Client: The target is kinesin light chain from Dikarya, possibly a single domain of it: MANLAATYCNQERWNEAEGLQIAVMEARKRLLGEEHPDTLGSMGNLALTYKNQGRWKEAEGLEMAVMKARKRLLGEEHPDTLKA

The starting nanobody, numbered sequentially along its chain, is: EVQLVESGGGLVQPGGSLRLSCAASGFDLILHAMAWFRQAPGKEREGVSGITSLSGRTYYADSVKGRFTISSDNAKNTVYLQMNSLRPEDTAVYYCARGKSIILLSLKEEEFDYWGKGTLVTVSS

Modelled complex:
Amino acid sequence: MANLAATYCNQERWNEAEGLQIAVMEARKRLLGEEHPDTLGSMGNLALTYKNQGRWKEAEGLEMAVMKARKRLLGEEHPDTLKA
Amino acid sequence: EVQLVESGGGLVQPGGSLRLSCAASGFDLILHAMAWFRQAPGKEREGVSGITSLSGRTYYADSVKGRFTISSDNAKNTVYLQMNSLRPEDTAVYYCARGKSIILLSLKEEEFDYWGKGTLVTVSS
Repeated sequence: MANLAATYCNQERWNEAEGLQIAVMEARKRLLGEEHPDTLGSMGNLALTYKNQGRWKEAEGLEMAVMKARKRLLGEEHPDTLKA
Repeated sequence: EVQLVESGGGLVQPGGSLRLSCAASGFDLILHAMAWFRQAPGKEREGVSGITSLSGRTYYADSVKGRFTISSDNAKNTVYLQMNSLRPEDTAVYYCARGKSIILLSLKEEEFDYWGKGTLVTVSS
């Protein structure tokens, strides 16, 4: 029972994190643009949350979009590109 | 640089089918909900169908449920609307629209920030 309860708590935290991360990413996307480094960082955080929720296709979609934007604007060796 | 280009409209008999395409450029489709709207002569533009491109989750107006299917090909940055069992009432200019949000929140016009020029669908009785 304790292990199951801890699992539910972790899932609840990821769901709350998703809501906040979407809100932050949307605000940055609107104010700074889709390819701004801060917006890309927010997409990476959301992708991590999706991975922890088992939503692999959504996570992959975001990670590929981040990588594409960083390669186009900043180059492959940029530290932020390596984190994506 | 954001562009939405619709194609596939035309004249079709009642009961026929058409497939509309919306080629998107200037942004990544995965980052935006997408939708089809339509405007019949003398009527307000209305939402027809929408999709959250990232997840593939879809929504339909009651008037088209079971007849229309929205889909996305994220690799081609293109959204489709398969229209089956067409009726004269479906006659309208169909517009592709880009959502402000990554998630489809509603099929109301205020949720969308870029629009195509539209493609005419005529269903002759």

Consultant: Every structure and binding outcome here is computed rather than measured.

Client: Does Asp28Thr make this a better or a worse binder?

Consultant: Neither; predicted binding stays comparable, so we keep the starting design. In CDR1, Asp28 only grazes target Glu34 and Ala65. Threonine hydrogen-bonds to Glu34 through backbone and side chain, but binder Arg98 loses its salt bridge to that glutamate, perhaps cancelling the gain.

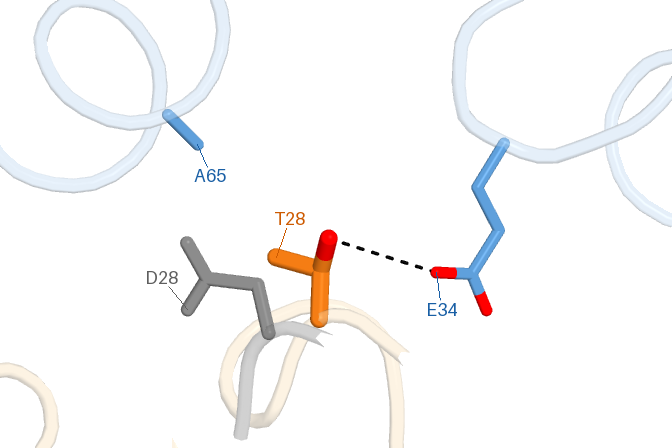
Asp28Thr near target Glu34 and Ala65, with the old side chain gray, the new one orange and target residues blue. These views use one predicted model apiece and draw its polar contacts as dashes; only those that persist from model to model count as bonds in the text.

Client: Is Ile103Arg an improvement over the current lead?

Consultant: Yes, a predicted improvement, and it becomes the lead. Both side chains at this CDR3 position rest against target Ile22, while binder Leu54 gains contact with target Gly61. Arginine's long stem may preserve the packing while its charge suits an acidic neighborhood.

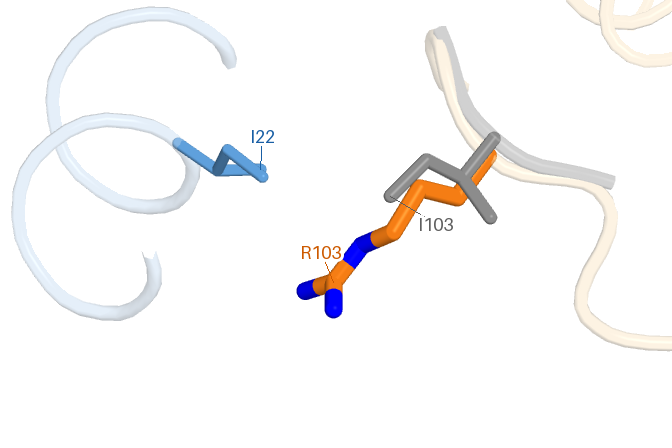
Ile103Arg beside target Ile22.

Client: Suppose someone swaps in Arg98Tyr. Is that an upgrade?

Consultant: No, a large predicted downgrade, with no reliable binding pose. Arg98 in CDR3 only brushes target Glu34 in this lead, so direct contacts explain little. Its charge or its support of the loop may matter.

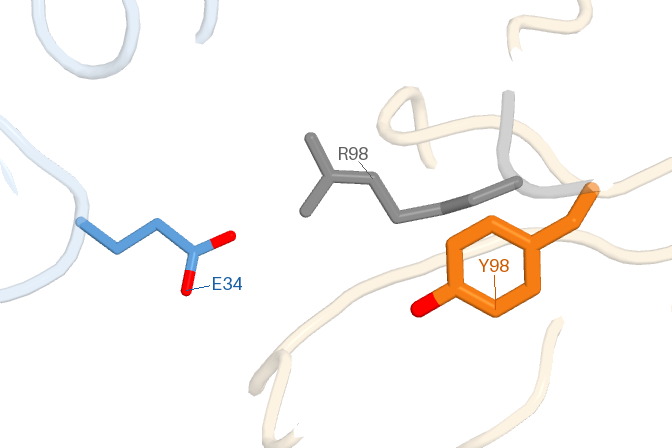
Arg98Tyr near target Glu34.

Client: Before I order Phe27Asn, does it hurt binding?

Consultant: Yes, predicted binding suffers. Phe27 in CDR1 hardly reaches target Glu34, whereas asparagine hydrogen-bonds to it. However, binder Asp28 loses its backbone bond to Glu34, and binder His32 loses contact with target Lys29. The aromatic ring may hold CDR1 in shape.

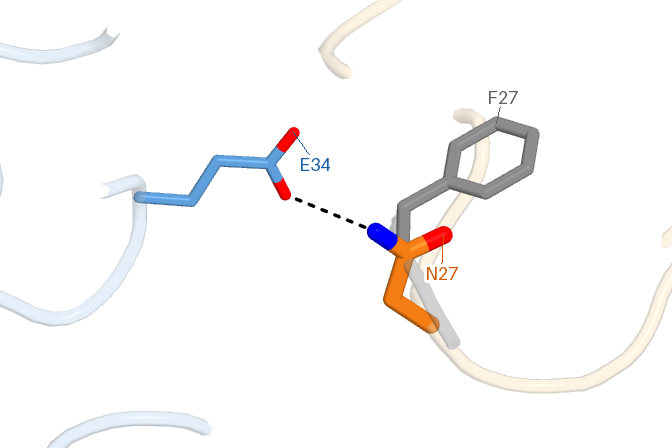
Phe27Asn near target Glu34.

Client: Does Leu54Ile/Ser55Thr/Ser101Gly improve binding, or is it a liability?

Consultant: It's a major predicted liability, leaving no convincing pose. In the lead's CDR2, Leu54 lies against target Glu58, Gly61 and Leu62, and Ser55 against Glu58. In CDR3, Ser101 hydrogen-bonds to target Glu26. Branching near the backbone could crowd CDR2 and glycine could loosen CDR3, but this step can't separate them.

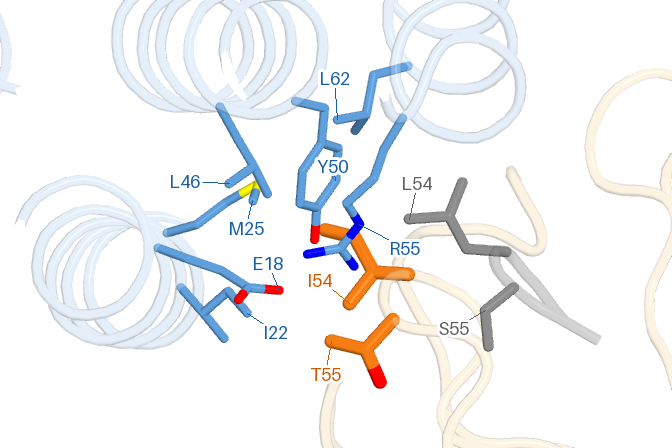
The Leu54Ile/Ser55Thr changes, with target residues including Leu46, Tyr50 and Leu62.

Client: Would Ser101Lys alone give a better or a worse binder?

Consultant: A better one in the predictions, so we carry it forward. Serine's hydrogen bond to target Glu26 gives way to lysine packing against it. Binder Leu31 gains contact with target Lys29, while binder Ile30 leaves target Gly61. The longer side chain may cover Glu26 better, though no salt bridge appears.

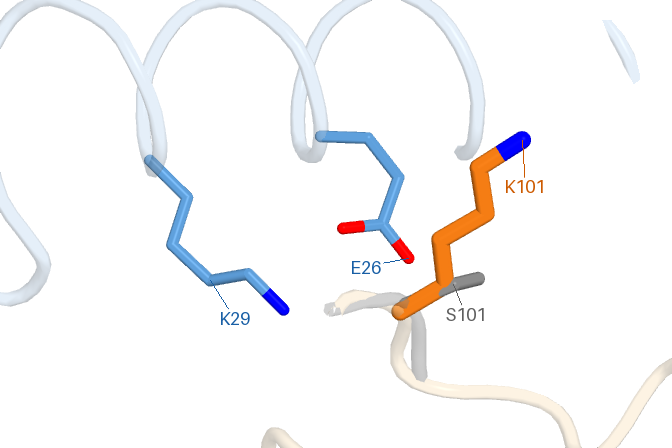
Ser101Lys near target Glu26 and Lys29.

Client: Does Leu31Gln improve on the current lead?

Consultant: No, it's predicted to fall far behind, without a dependable pose. Leu31 in CDR1 nestles against target Lys29, Glu34 and Met43, and its backbone hydrogen-bonds to Lys29. A polar amide probably suits that partly greasy niche poorly.

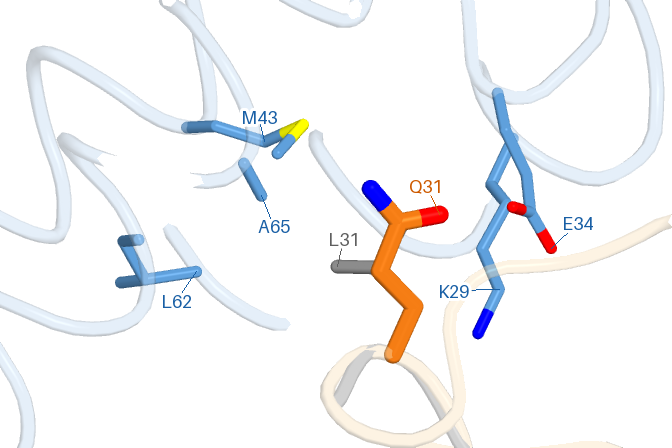
Leu31Gln laid onto the earlier design's pose, near target Lys29, Glu34 and Met43.

Client: Would swapping in Lys101His be an upgrade?

Consultant: No, more of a wash in the predictions, so lysine stays. Histidine only skims target Glu26 and Lys29, and binder Leu31 loses its packing against Lys29. Binder Arg98 regains the salt bridge to target Glu34, which may compensate.

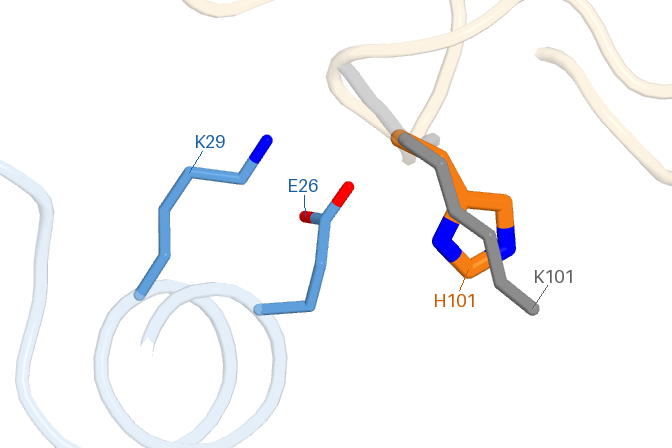
Lys101His near target Glu26 and Lys29.

Client: Does Phe27Arg/Asp28Ser/Leu31Arg hurt binding?

Consultant: Yes, predicted binding suffers badly, and no credible pose emerges. This replaces Phe27's ring, Leu31's hydrophobic side chain and Asp28, which in the lead forms a salt bridge with target Lys68 and a backbone bond to target Glu34. Positions 27 and 31 already look sensitive, but no single change can take the blame.

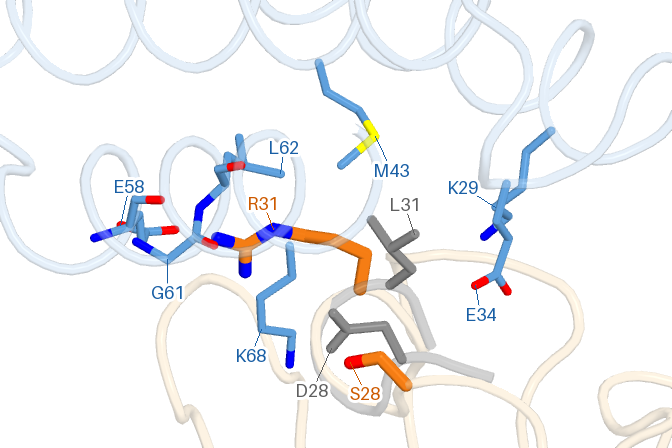
Leu31Arg/Asp28Ser laid onto the earlier design's pose, with target residues including Lys29, Glu34, Met43 and Lys68.

Client: Is Lys100Leu a help or a liability?

Consultant: Neither; it's predicted to be neutral, and we keep Lys100. This CDR3 position hydrogen-bonds to target Lys29 through its backbone, which leucine does equally, plausibly explaining the tolerance. Binder Arg98 also picks up its salt bridge to target Glu34.

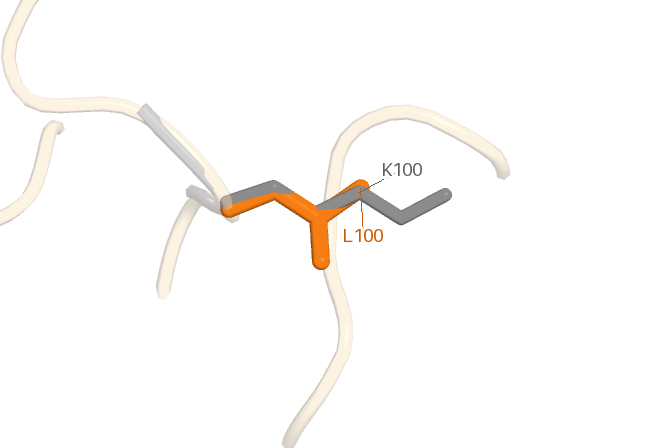
Lys100Leu, with no target residue close enough to be drawn.

Client: Does Asp28Arg make a better or a worse binder?

Consultant: A much worse one by prediction, with no trustworthy pose. Asp28 bonds to target Glu34 through its backbone and pairs with target Lys68. Arginine puts a bulky positive group near that lysine, so repulsion or crowding may be responsible.

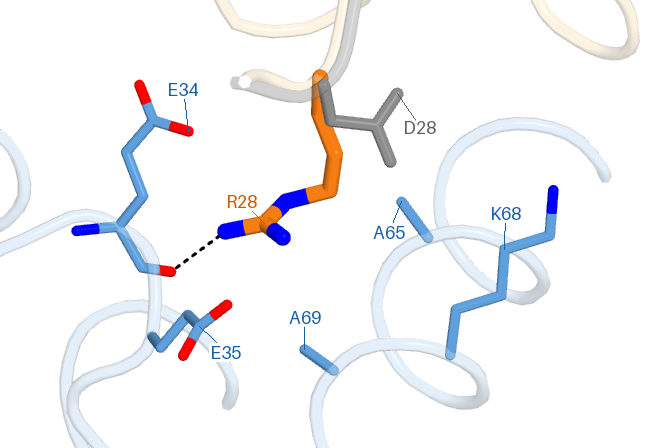
Asp28Arg near target Glu34, Ala65 and Lys68.

Client: Is Leu54Lys an improvement?

Consultant: No, predicted binding drops sharply and the pose becomes uncertain. Leu54 covers target Glu58, Gly61 and Leu62. Despite the nearby glutamate, this helical patch seems to want hydrophobic cover, and lysine would risk burying a charge.

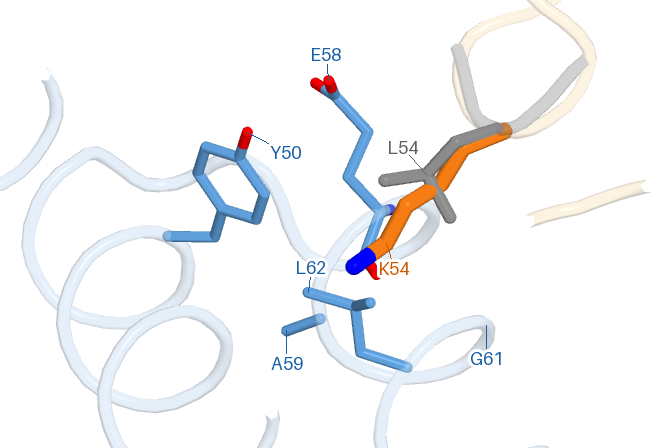
Leu54Lys laid onto the earlier design's pose, near target Glu58, Gly61 and Leu62.

Client: Suppose we try Ile102Met. Is that an upgrade?

Consultant: Yes, a predicted upgrade, and the new lead. Ile102 in CDR3 sits against target Met25 and Glu26. Methionine packs against Ile22 and Met25 instead, keeping the backbone hydrogen bond to Glu26. Its flexible, unbranched chain probably fits the nonpolar helix surface better.

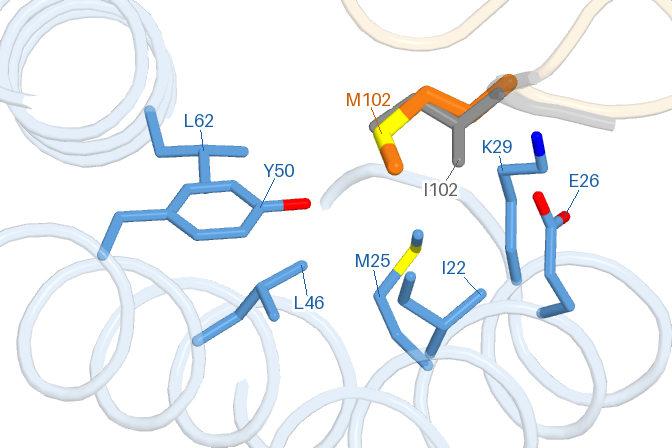
Ile102Met with target residues including Ile22, Met25 and Glu26.

Client: Before Met102Arg goes on the order sheet, does it hurt?

Consultant: Yes, predicted binding suffers heavily, and no pose is well supported. Arginine is also long and flexible, but it brings a charge to where methionine meets target Ile22 and Met25. Length alone appears insufficient here.

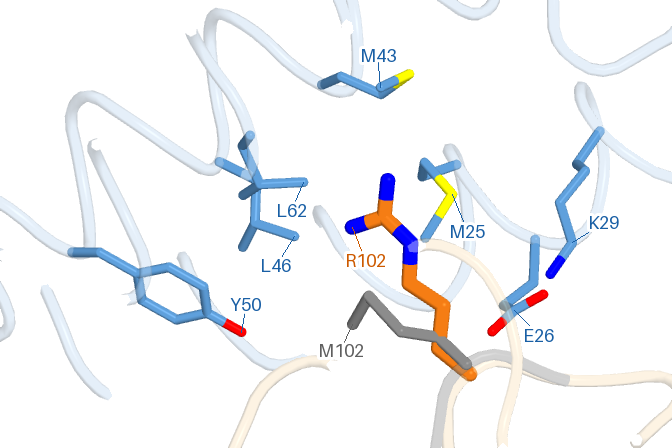
Met102Arg laid onto the earlier design's pose, near target Met25, Glu26 and Leu46.

Client: Does Phe27Arg/His32Trp/Arg103Tyr improve binding, or is it a liability?

Consultant: It's a severe predicted liability, with no reliable pose. In the lead, Phe27 grazes target Glu34, His32 in CDR1 packs against and hydrogen-bonds to it, and Arg103 leans on target Ile22. Tryptophan might be too bulky beside Glu34, but any of these changes could contribute.

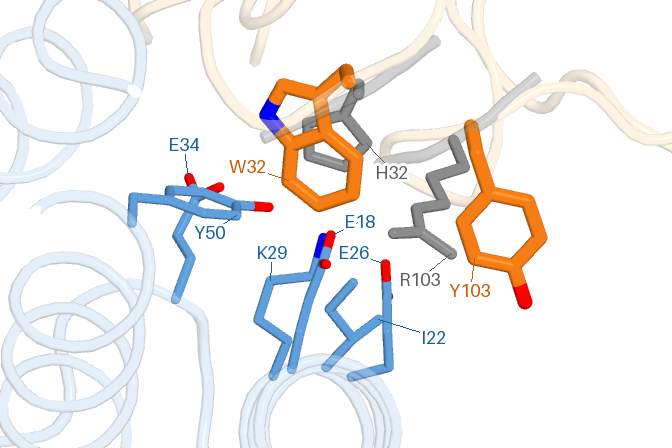
His32Trp/Arg103Tyr with target residues including Glu18, Ile22 and Glu34.

Client: Is Phe27Gln/Asp28Ser/Lys100Gly a better or a worse binder?

Consultant: Far worse in the predictions, again lacking a convincing pose. It removes Phe27's ring and Asp28's charge pairing with target Lys68, while glycine may loosen the backbone that bonds to target Lys29. Their separate effects remain unknown.

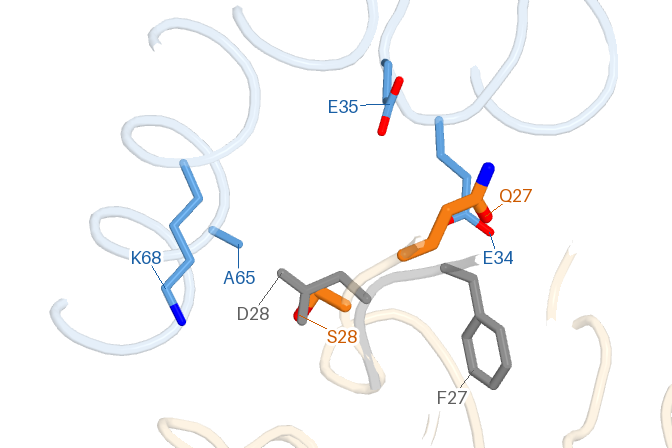
Asp28Ser/Phe27Gln near target Glu34, Ala65 and Lys68.

Client: Is Asp28Thr an improvement when made on the current lead?

Consultant: Yes, this time it's a predicted improvement, and we keep it. Threonine gives up the salt bridge to target Lys68, retains the backbone bond to target Glu34 and adds a side-chain bond to it. Unlike in the first step, no contact is lost elsewhere, which may explain why the same change fares differently.

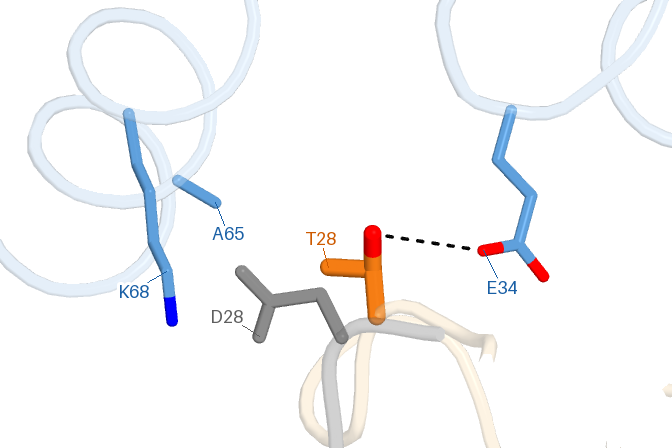
Asp28Thr near target Glu34, Ala65 and Lys68.

Client: Would reverting with Lys101Ser be an upgrade?

Consultant: No, a large predicted downgrade. Serine restores the hydrogen bond to target Glu26 in place of lysine's packing, but binder Arg103 loses the salt bridge it makes with target Glu18 in this lead. Since histidine was tolerated earlier, a larger side chain may help position CDR3, though the contacts don't fully explain so big a drop.

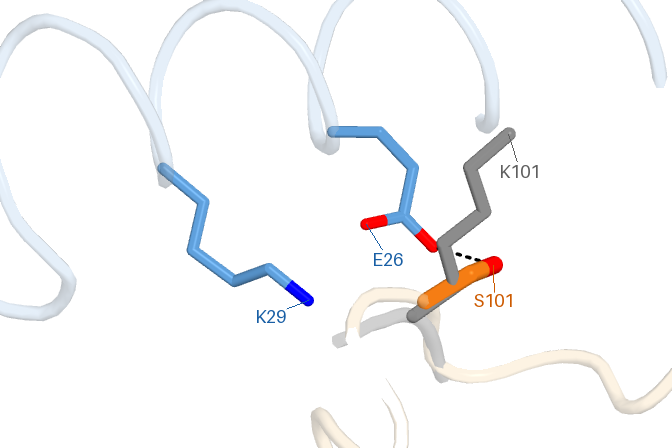
Lys101Ser near target Glu26 and Lys29.

Client: Does Ile30Val/Ala33Gly/Ser53Val hurt binding?

Consultant: No, it's predicted to help, and all three changes are kept. In CDR1, Ile30 packs against target Leu62 and Ala65, whereas valine only brushes Gly61 and Ala65. Positions 33 in CDR1 and 53 in CDR2 make no lasting target contact before or after. Binder Met102 gains target Leu46, while Arg103 loses its bridge to Glu18. The loops may settle differently, but no one change can be credited.

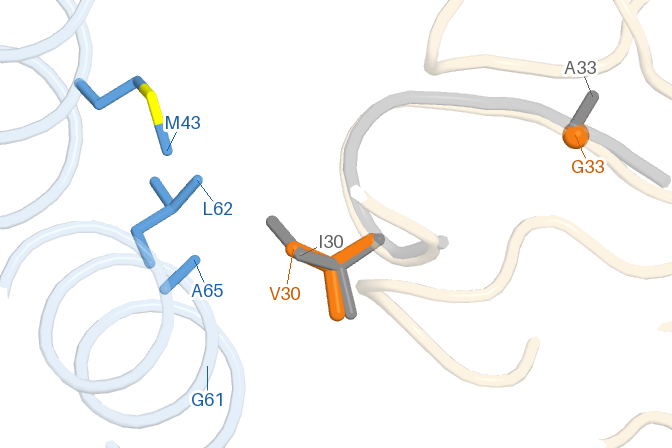
Ile30Val/Ala33Gly near target Met43, Gly61, Leu62 and Ala65.

Client: Which design comes out best overall?

Consultant: That one, carrying Asp28Thr/Ile30Val/Ala33Gly/Ser53Val/Ser101Lys/Ile102Met/Ile103Arg. Its modelled interface is confident, and it is predicted to bind far better than the starting design.

Its sequence is: EVQLVESGGGLVQPGGSLRLSCAASGFTLVLHGMAWFRQAPGKEREGVSGITVLSGRTYYADSVKGRFTISSDNAKNTVYLQMNSLRPEDTAVYYCARGKKMRLLSLKEEEFDYWGKGTLVTVSS

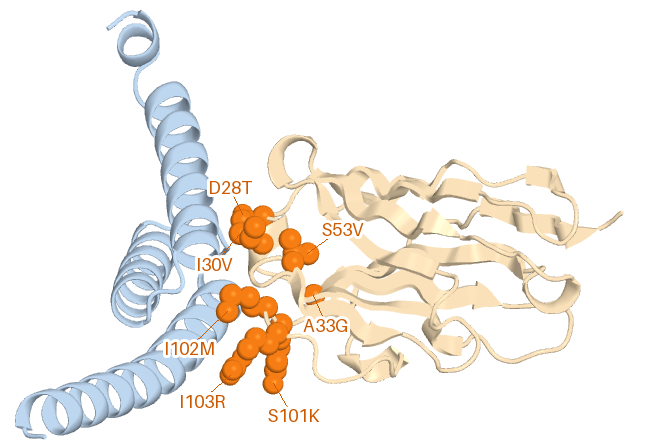
The final complex, with the target pale blue, the binder pale orange and side chains that differ from the start as orange spheres.

Client: So what does this target want from a binder?

Consultant: The predictions favor hydrophobic side chains at three binder positions: Leu31 against target Met25, Lys29 and Met43; Met102 against Ile22, Met25 and Leu46; and Leu54 against Glu58, Gly61 and Leu62, with Ser55 alongside.

Around those, they favor polar partners for the target's Glu34 loop, namely Thr28, His32 and Arg98. Binder positions 31 and 100 supply backbone bonds to target Lys29, and position 102 supplies one to Glu26. Position 100 accepts lysine or leucine, position 101 prefers lysine or histidine to serine beside target Glu26, and position 103 prefers arginine to isoleucine beside target Ile22.

They argue against glutamine at 31, positive charge at 28, 54 or 102, and replacing Phe27 or Arg98 just because their contacts look slight. An added hydrogen bond is not enough on its own, since its predicted value depends on what the rest of the interface gives up.